Student: The target is an E2 binding domain-containing protein from Eptatretus burgeri, and the binder is an 86-residue minibinder.

Target sequence: MVFNDADGLYTYTYEAEQKEDCAACSQIPQDLTFPSSAKLQHVLNHLMESSALQMKCPAITATIHGRNKTLYMQTVASIEERTRPNLTKTLTELGLSDGQELAVADVTSPQTLLFRLCLKSGA

Starting design: SSKRDRIARKIERKLEEKFGSEKVKKFFKFLINKDGFALAAVNLTPEQKEILNEAFKIIEEVAKELDEEDIDPEEILEIIVELFRR

Co-folded model of the target and the binder:
Amino acid sequence: MVFNDADGLYTYTYEAEQKEDCAACSQIPQDLTFPSSAKLQHVLNHLMESSALQMKCPAITATIHGRNKTLYMQTVASIEERTRPNLTKTLTELGLSDGQELAVADVTSPQTLLFRLCLKSGA
Amino acid sequence: SSKRDRIARKIERKLEEKFGSEKVKKFFKFLINKDGFALAAVNLTPEQKEILNEAFKIIEEVAKELDEEDIDPEEILEIIVELFRR
């Protein structure tokens, strides 16, 4: 919706959650910190192994240059095969910059979780 | 582009030939109803996974036939989704 009408009423508000307008958009992204030399495999392992997350078969996506891109997922064989090579690439080789939001879902969650990459230069 | 649109319509028709139009329509409407492709992809039934895997396979086959190796299967899938959004 490009514009609100005062009657329909929903834009009557907006601020944190009301104006962002989708279920995932009501989340504040969780920060994930990695060196920029980290590989996507390291991000995947963190999502699965972190005691707070313990995600099962995560599907990792990002919006890059206005298009949604699947970085890795294993729940669909053809997509796993196409994205498996990404696991050994660094986050910067994949085009992920500091501040990049990731949208991640797993087989146990009813909704998408939002993360924000905090990348540190490896020197 | 109109080229990507023609490819998308060809893929959609090939899927309907294999699975039947009702199953294909139901599958793409499922994709529309989820909040994002990641969430949809982790909630697929085995039959829906088969349809999606076949779609990617057909997209790759058509891309080779047309010598269009720069085709992004996810882009084609999004165009097909738009055919069903109405």

How does the binder sit?

Tutor: All structures and binding effects here are computed predictions, not measurements. The binder's helix 3 lays L39 and V42 against the target's strand residue A105 and nearby loops. Helix 4 brings L52, N53 and F56 to the target's V76, S78, I79 and R82. Around the start of helix 5, D72 forms salt bridges with the target's R67 and K69.

Student: What does K49->Q do in the binder's helix 4?

Tutor: K49 hydrogen-bonds to the backbone of the target's T75. By the model, the mutant is less likely to bind. Glutamine only grazes T75 and V76, perhaps being too short to make that bond, so lysine stays.

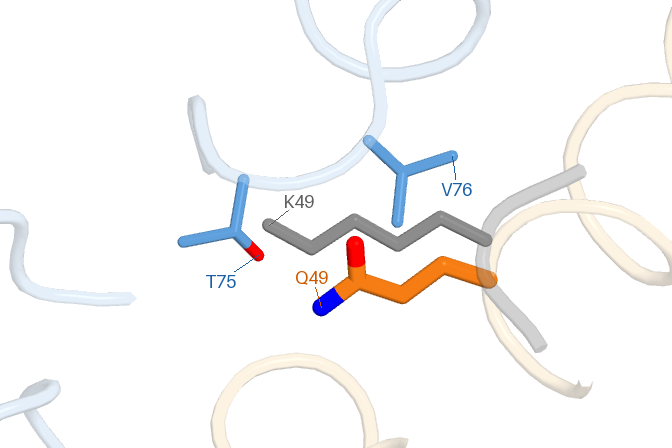
The edit K49->Q near T75 and V76, with the old side chain gray, the new one orange and target residues blue. Dashes in these pictures mark polar contacts in a single prediction; the text follows the consensus of the predictions, so the two can differ.

Student: What about the loop edits G36->S and E69->P?

Tutor: Neither original residue has a steady target contact. Together the edits make predicted binding more likely, and this becomes the best design so far. S36 brushes the target's T61 and N68, while P69 makes no steady contact. Some contacts go, but the binder's A38 gains T70, and L39 gains T61 and A103. Stiffer loops may seat helix 3 better, though neither edit can be credited alone.

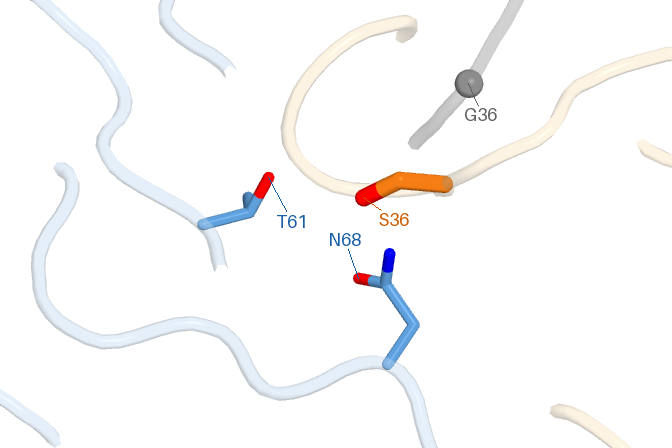
The edit G36->S beside the target's T61 and N68.

Student: Building on that, L52->F with E60->R?

Tutor: Both are in helix 4, where L52 rests against the target's V76 and I79 and E60 forms a salt bridge with R82. The model finds this mutant far less likely to bind. F52 keeps the same partners and R60 pairs with the target's E81, but the binder's N53 loses its V76 contact and a backbone hydrogen bond to S78. The larger ring may crowd that patch, or the reversed charge may be unwelcome near R82.

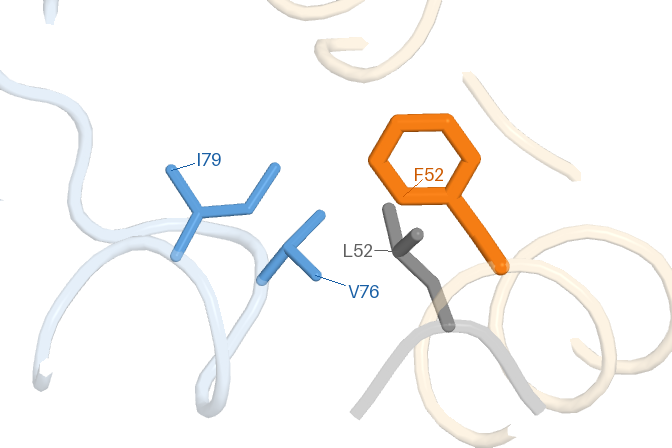
The edit L52->F against the target's V76 and I79.

Student: And D35->P with I71->M, both in loops?

Tutor: D35 has no steady contact at this stage, and I71 only skims the target's R82. This pair is more likely to bind than the best design so far, by the model, and is carried forward. P35 lightly meets N68, M71 still skims R82, and the binder's A41 gains a backbone hydrogen bond to T75. Proline may steady the loop before helix 3, but the edits aren't separated.

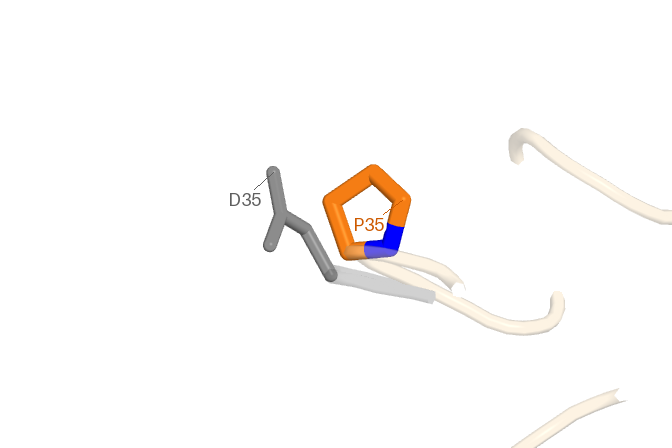
The edit D35->P, with no target residue close enough to draw.

Student: What happens with V81->R in helix 5?

Tutor: V81 has no lasting contact with the target. The predicted chance of binding falls sharply. Arginine makes none either, and the binder's L39 loses the target's A105. The contacts explain little here; a long, charged side chain might disturb the binder's own packing.

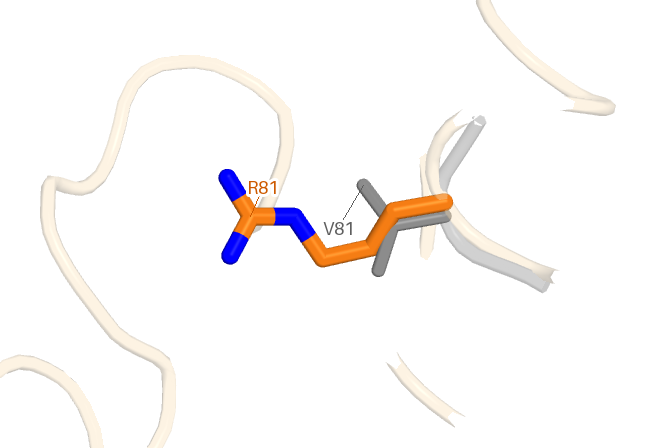
The edit V81->R, with the old binder laid onto the new pose and no target residue close enough to draw.

Student: How about E60->I?

Tutor: E60 still has its salt bridge with the target's R82. The model rates the mutant more likely to bind, making it the best design so far. Isoleucine merely grazes R82 and nothing is gained elsewhere, so the contacts don't explain the result. They do suggest that this salt bridge is dispensable.

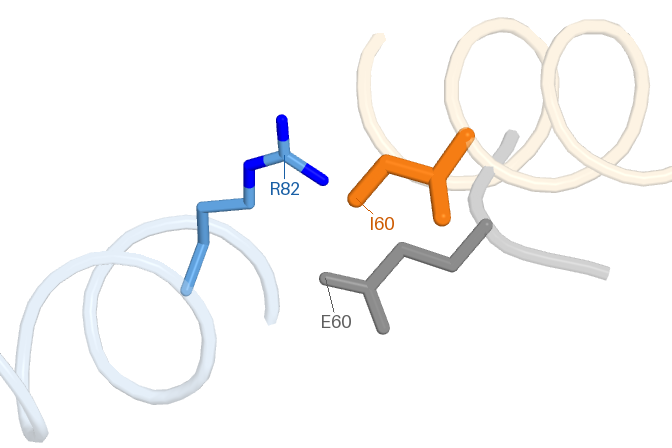
The edit E60->I near the target's R82.

Student: And D72->E?

Tutor: From its loop, D72 forms a salt bridge with the target's K69. Binding becomes much less likely in the prediction. E72 hardly reaches K69, and the binder's A41 loses M73. The charge is unchanged, so the extra carbon probably misplaces the carboxylate.

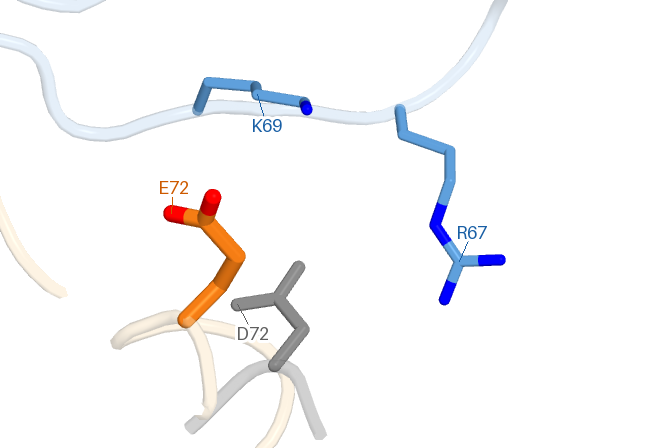
The edit D72->E near the target's R67 and K69.

Student: What of L31->F with K49->G?

Tutor: L31, in helix 2, has no steady contact, and K49 by now only brushes the target's T75 and V76. The pair is far less likely to bind, according to the model. F31 stays off the target and G49 just grazes V76. The binder's N43 gains V107, but contacts with I79 and M73 go, as does the K69 salt bridge. Glycine may loosen helix 4, or phenylalanine may strain the fold.

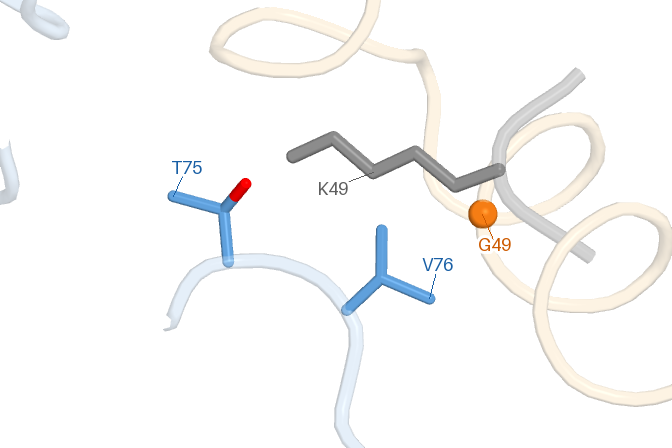
The edit K49->G near the target's T75 and V76.

Student: Suppose we take L52->Q and E75->M?

Tutor: L52 covers the target's V76 and I79, while E75, in helix 5, lightly touches R67. The model's likelihood of binding drops steeply. The binder shifts, Q52 keeps only a faint contact with V76, and M75 has no steady partner. N53 again loses V76 and a bond to S78. A polar amide probably suits this hydrophobic patch poorly, though M75 may share the blame.

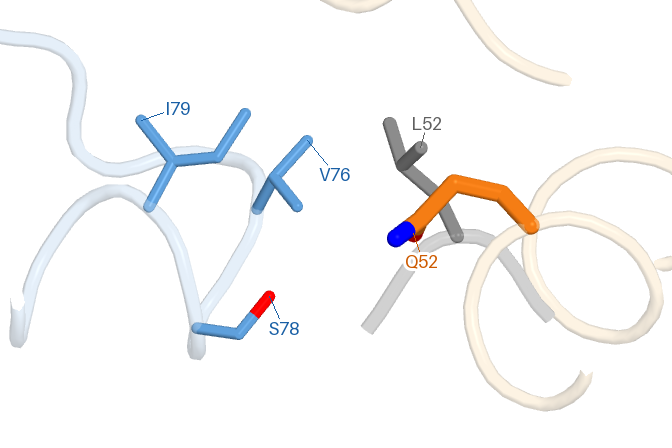
The edit L52->Q near the target's V76, S78 and I79.

Student: What do L39->F and E74->V do?

Tutor: L39 nestles among the target's T61, A103, V104 and A105. E74, in helix 5, lies against T70 and hydrogen-bonds to its side chain and backbone. This mutant is much less likely to bind, by the model. The binder moves, putting F39 against P110 and Q111, and the K69 salt bridge breaks. V74 still touches T70 but cannot make those hydrogen bonds. Their loss, or a ring too large for leucine's site, could explain the drop.

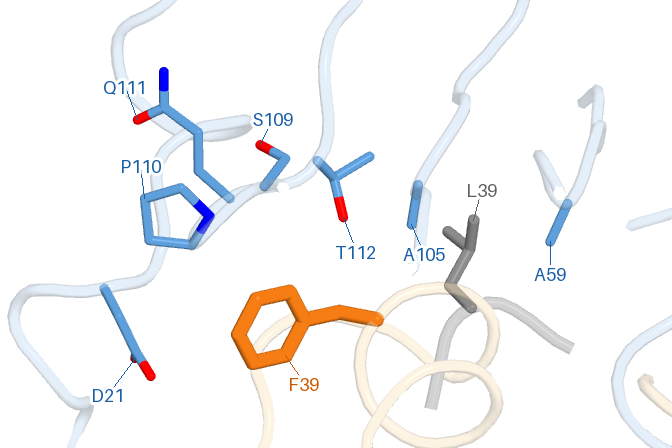
The edit L39->F, with target residues including A105, P110 and Q111.

Student: And N53->D in helix 4?

Tutor: N53 touches the target's V76 and hydrogen-bonds with S78 through both side chain and backbone. The mutant is about as likely to bind, by the model. Aspartate keeps all these contacts, presumably because it has a similar shape and can also accept hydrogen bonds. Asparagine stays.

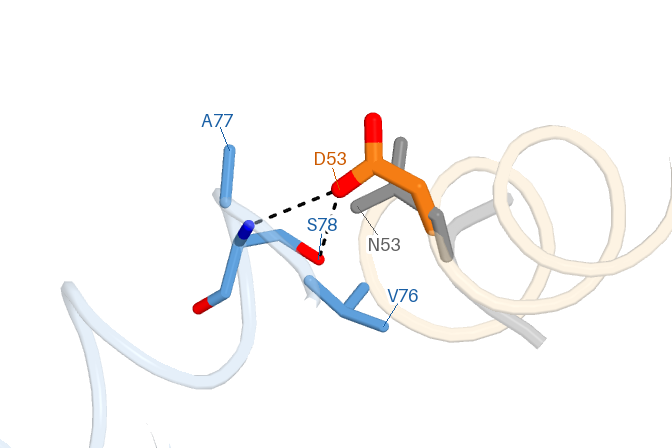
The edit N53->D beside the target's V76, A77 and S78.

Student: How does P35->L with F56->I fare?

Tutor: P35 grazes the target's N68, and F56 spans S78, I79 and R82. Predicted binding is far less likely. L35 brushes D21, I56 keeps S78 and I79 but misses R82, and the binder's N53 loses a backbone bond to S78. The missing ring may matter, though the loop changes too.

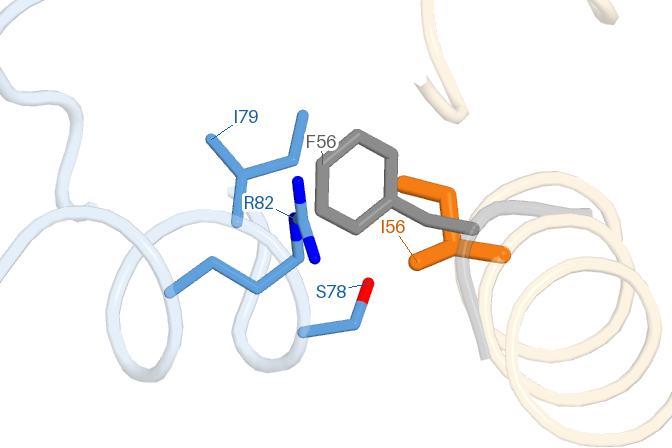
The edit F56->I near the target's S78, I79 and R82.

Student: What about F56->V alone?

Tutor: That replaces the same ring over S78, I79 and R82. The model again makes binding much less likely. Valine also falls short of R82, and a new contact between the binder's V42 and the target's A59 doesn't compensate. With this edit isolated, position 56 appears to need phenylalanine's reach and broad face, although a branched side chain may also suit the helix less.

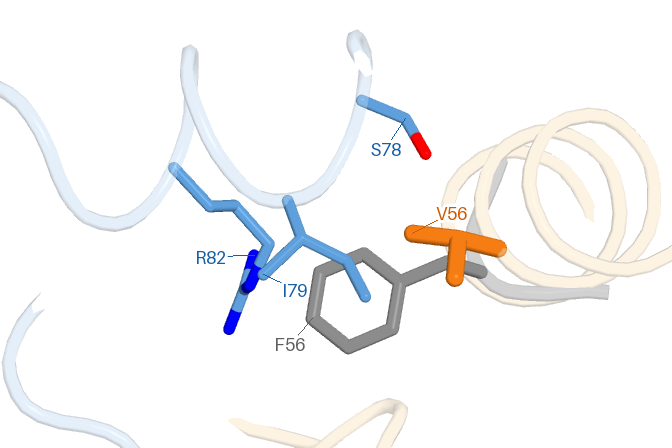
The edit F56->V near the target's S78, I79 and R82.

Student: And L39->R with P73->R?

Tutor: L39 sits on the target's T61 and A103 to A105, and P73, in helix 5, leans against R82. By the model, the chance of binding is greatly reduced. The binder shifts, and R39 hydrogen-bonds to the backbones of D106 and S109 while leaving most of leucine's site. R73 puts a positive charge beside R82. Lost hydrophobic packing and repulsion are both plausible causes.

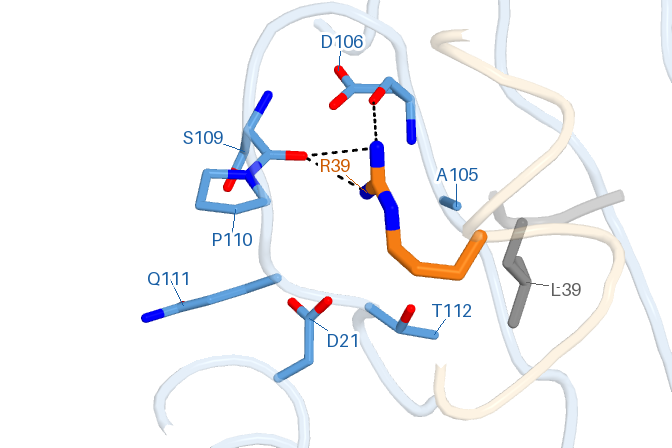
The edit L39->R, with target residues including A105, D106, S109 and P110.

Student: What about K34->R with P73->D?

Tutor: K34, in a loop, forms a salt bridge with the target's E20, and P73 rests on R82. These edits leave the binder far less likely to bind in the model. D73 pairs with R82, but R34 loses E20, E74 no longer lies against T70, and A41 loses its bond to T75. Both charges at position 73 appear in poorer mutants, so proline's shape may matter more than charge, though neither edit is isolated.

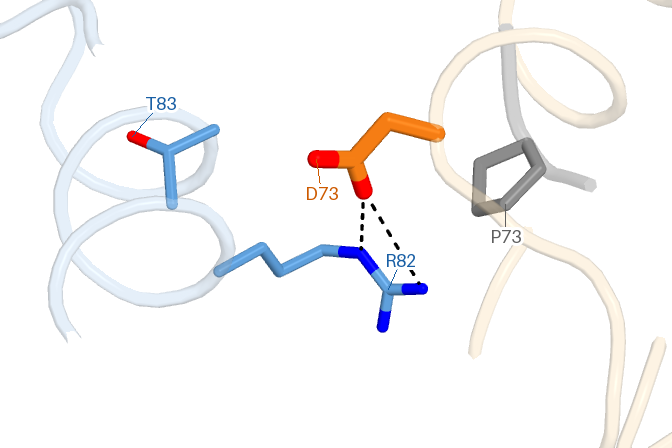
The edit P73->D near the target's R82 and T83.

Student: And N33->H with R85->Y?

Tutor: Neither N33, in helix 2, nor R85, near the binder's end, has a steady target contact. The prediction puts this mutant far below the best design so far in likelihood of binding. The new residues make no steady contact either. A41 loses its bond to the target's T75, but the contacts don't account for so large a drop.

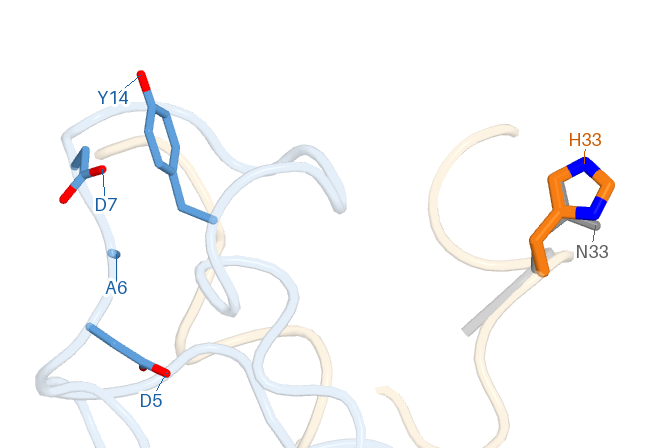
The edit N33->H, with the target's D5, A6, D7 and Y14.

Student: Which design is best overall?

Tutor: The one carrying D35->P, G36->S, E60->I, E69->P and I71->M. The model is confident in its interface and finds it far more likely to bind than the starting design.

Final design: SSKRDRIARKIERKLEEKFGSEKVKKFFKFLINKPSFALAAVNLTPEQKEILNEAFKIIIEVAKELDEPDMDPEEILEIIVELFRR

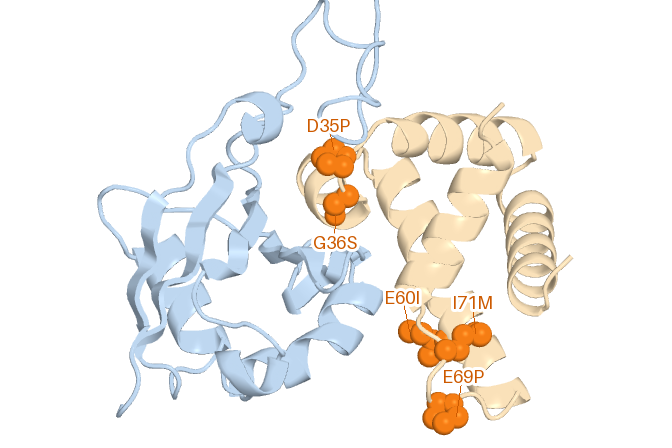
The final complex, with the target pale blue, the binder pale orange and the changed side chains as orange spheres.

Student: So what does this target want from a binder?

Tutor: The predictions favor hydrophobic side chains of fitting size: L39 and V42 around the target's A105, L52 over V76 and I79, and the ring of F56 reaching R82 alongside P73. Among polar contacts, they favor a short acid at 72 for the target's K69, asparagine or aspartate at 53 for S78, and keeping E74 on T70 and K34 near E20.

The predicted gains come from the edges of the interface, through loop edits that include two prolines and through isoleucine at 60. The predictions argue against shrinking F56, lengthening D72, or making K49->Q or V81->R. Less certainly, since these edits come in pairs, they disfavor bulkier or polar residues at 39 and 52, and charge at 73.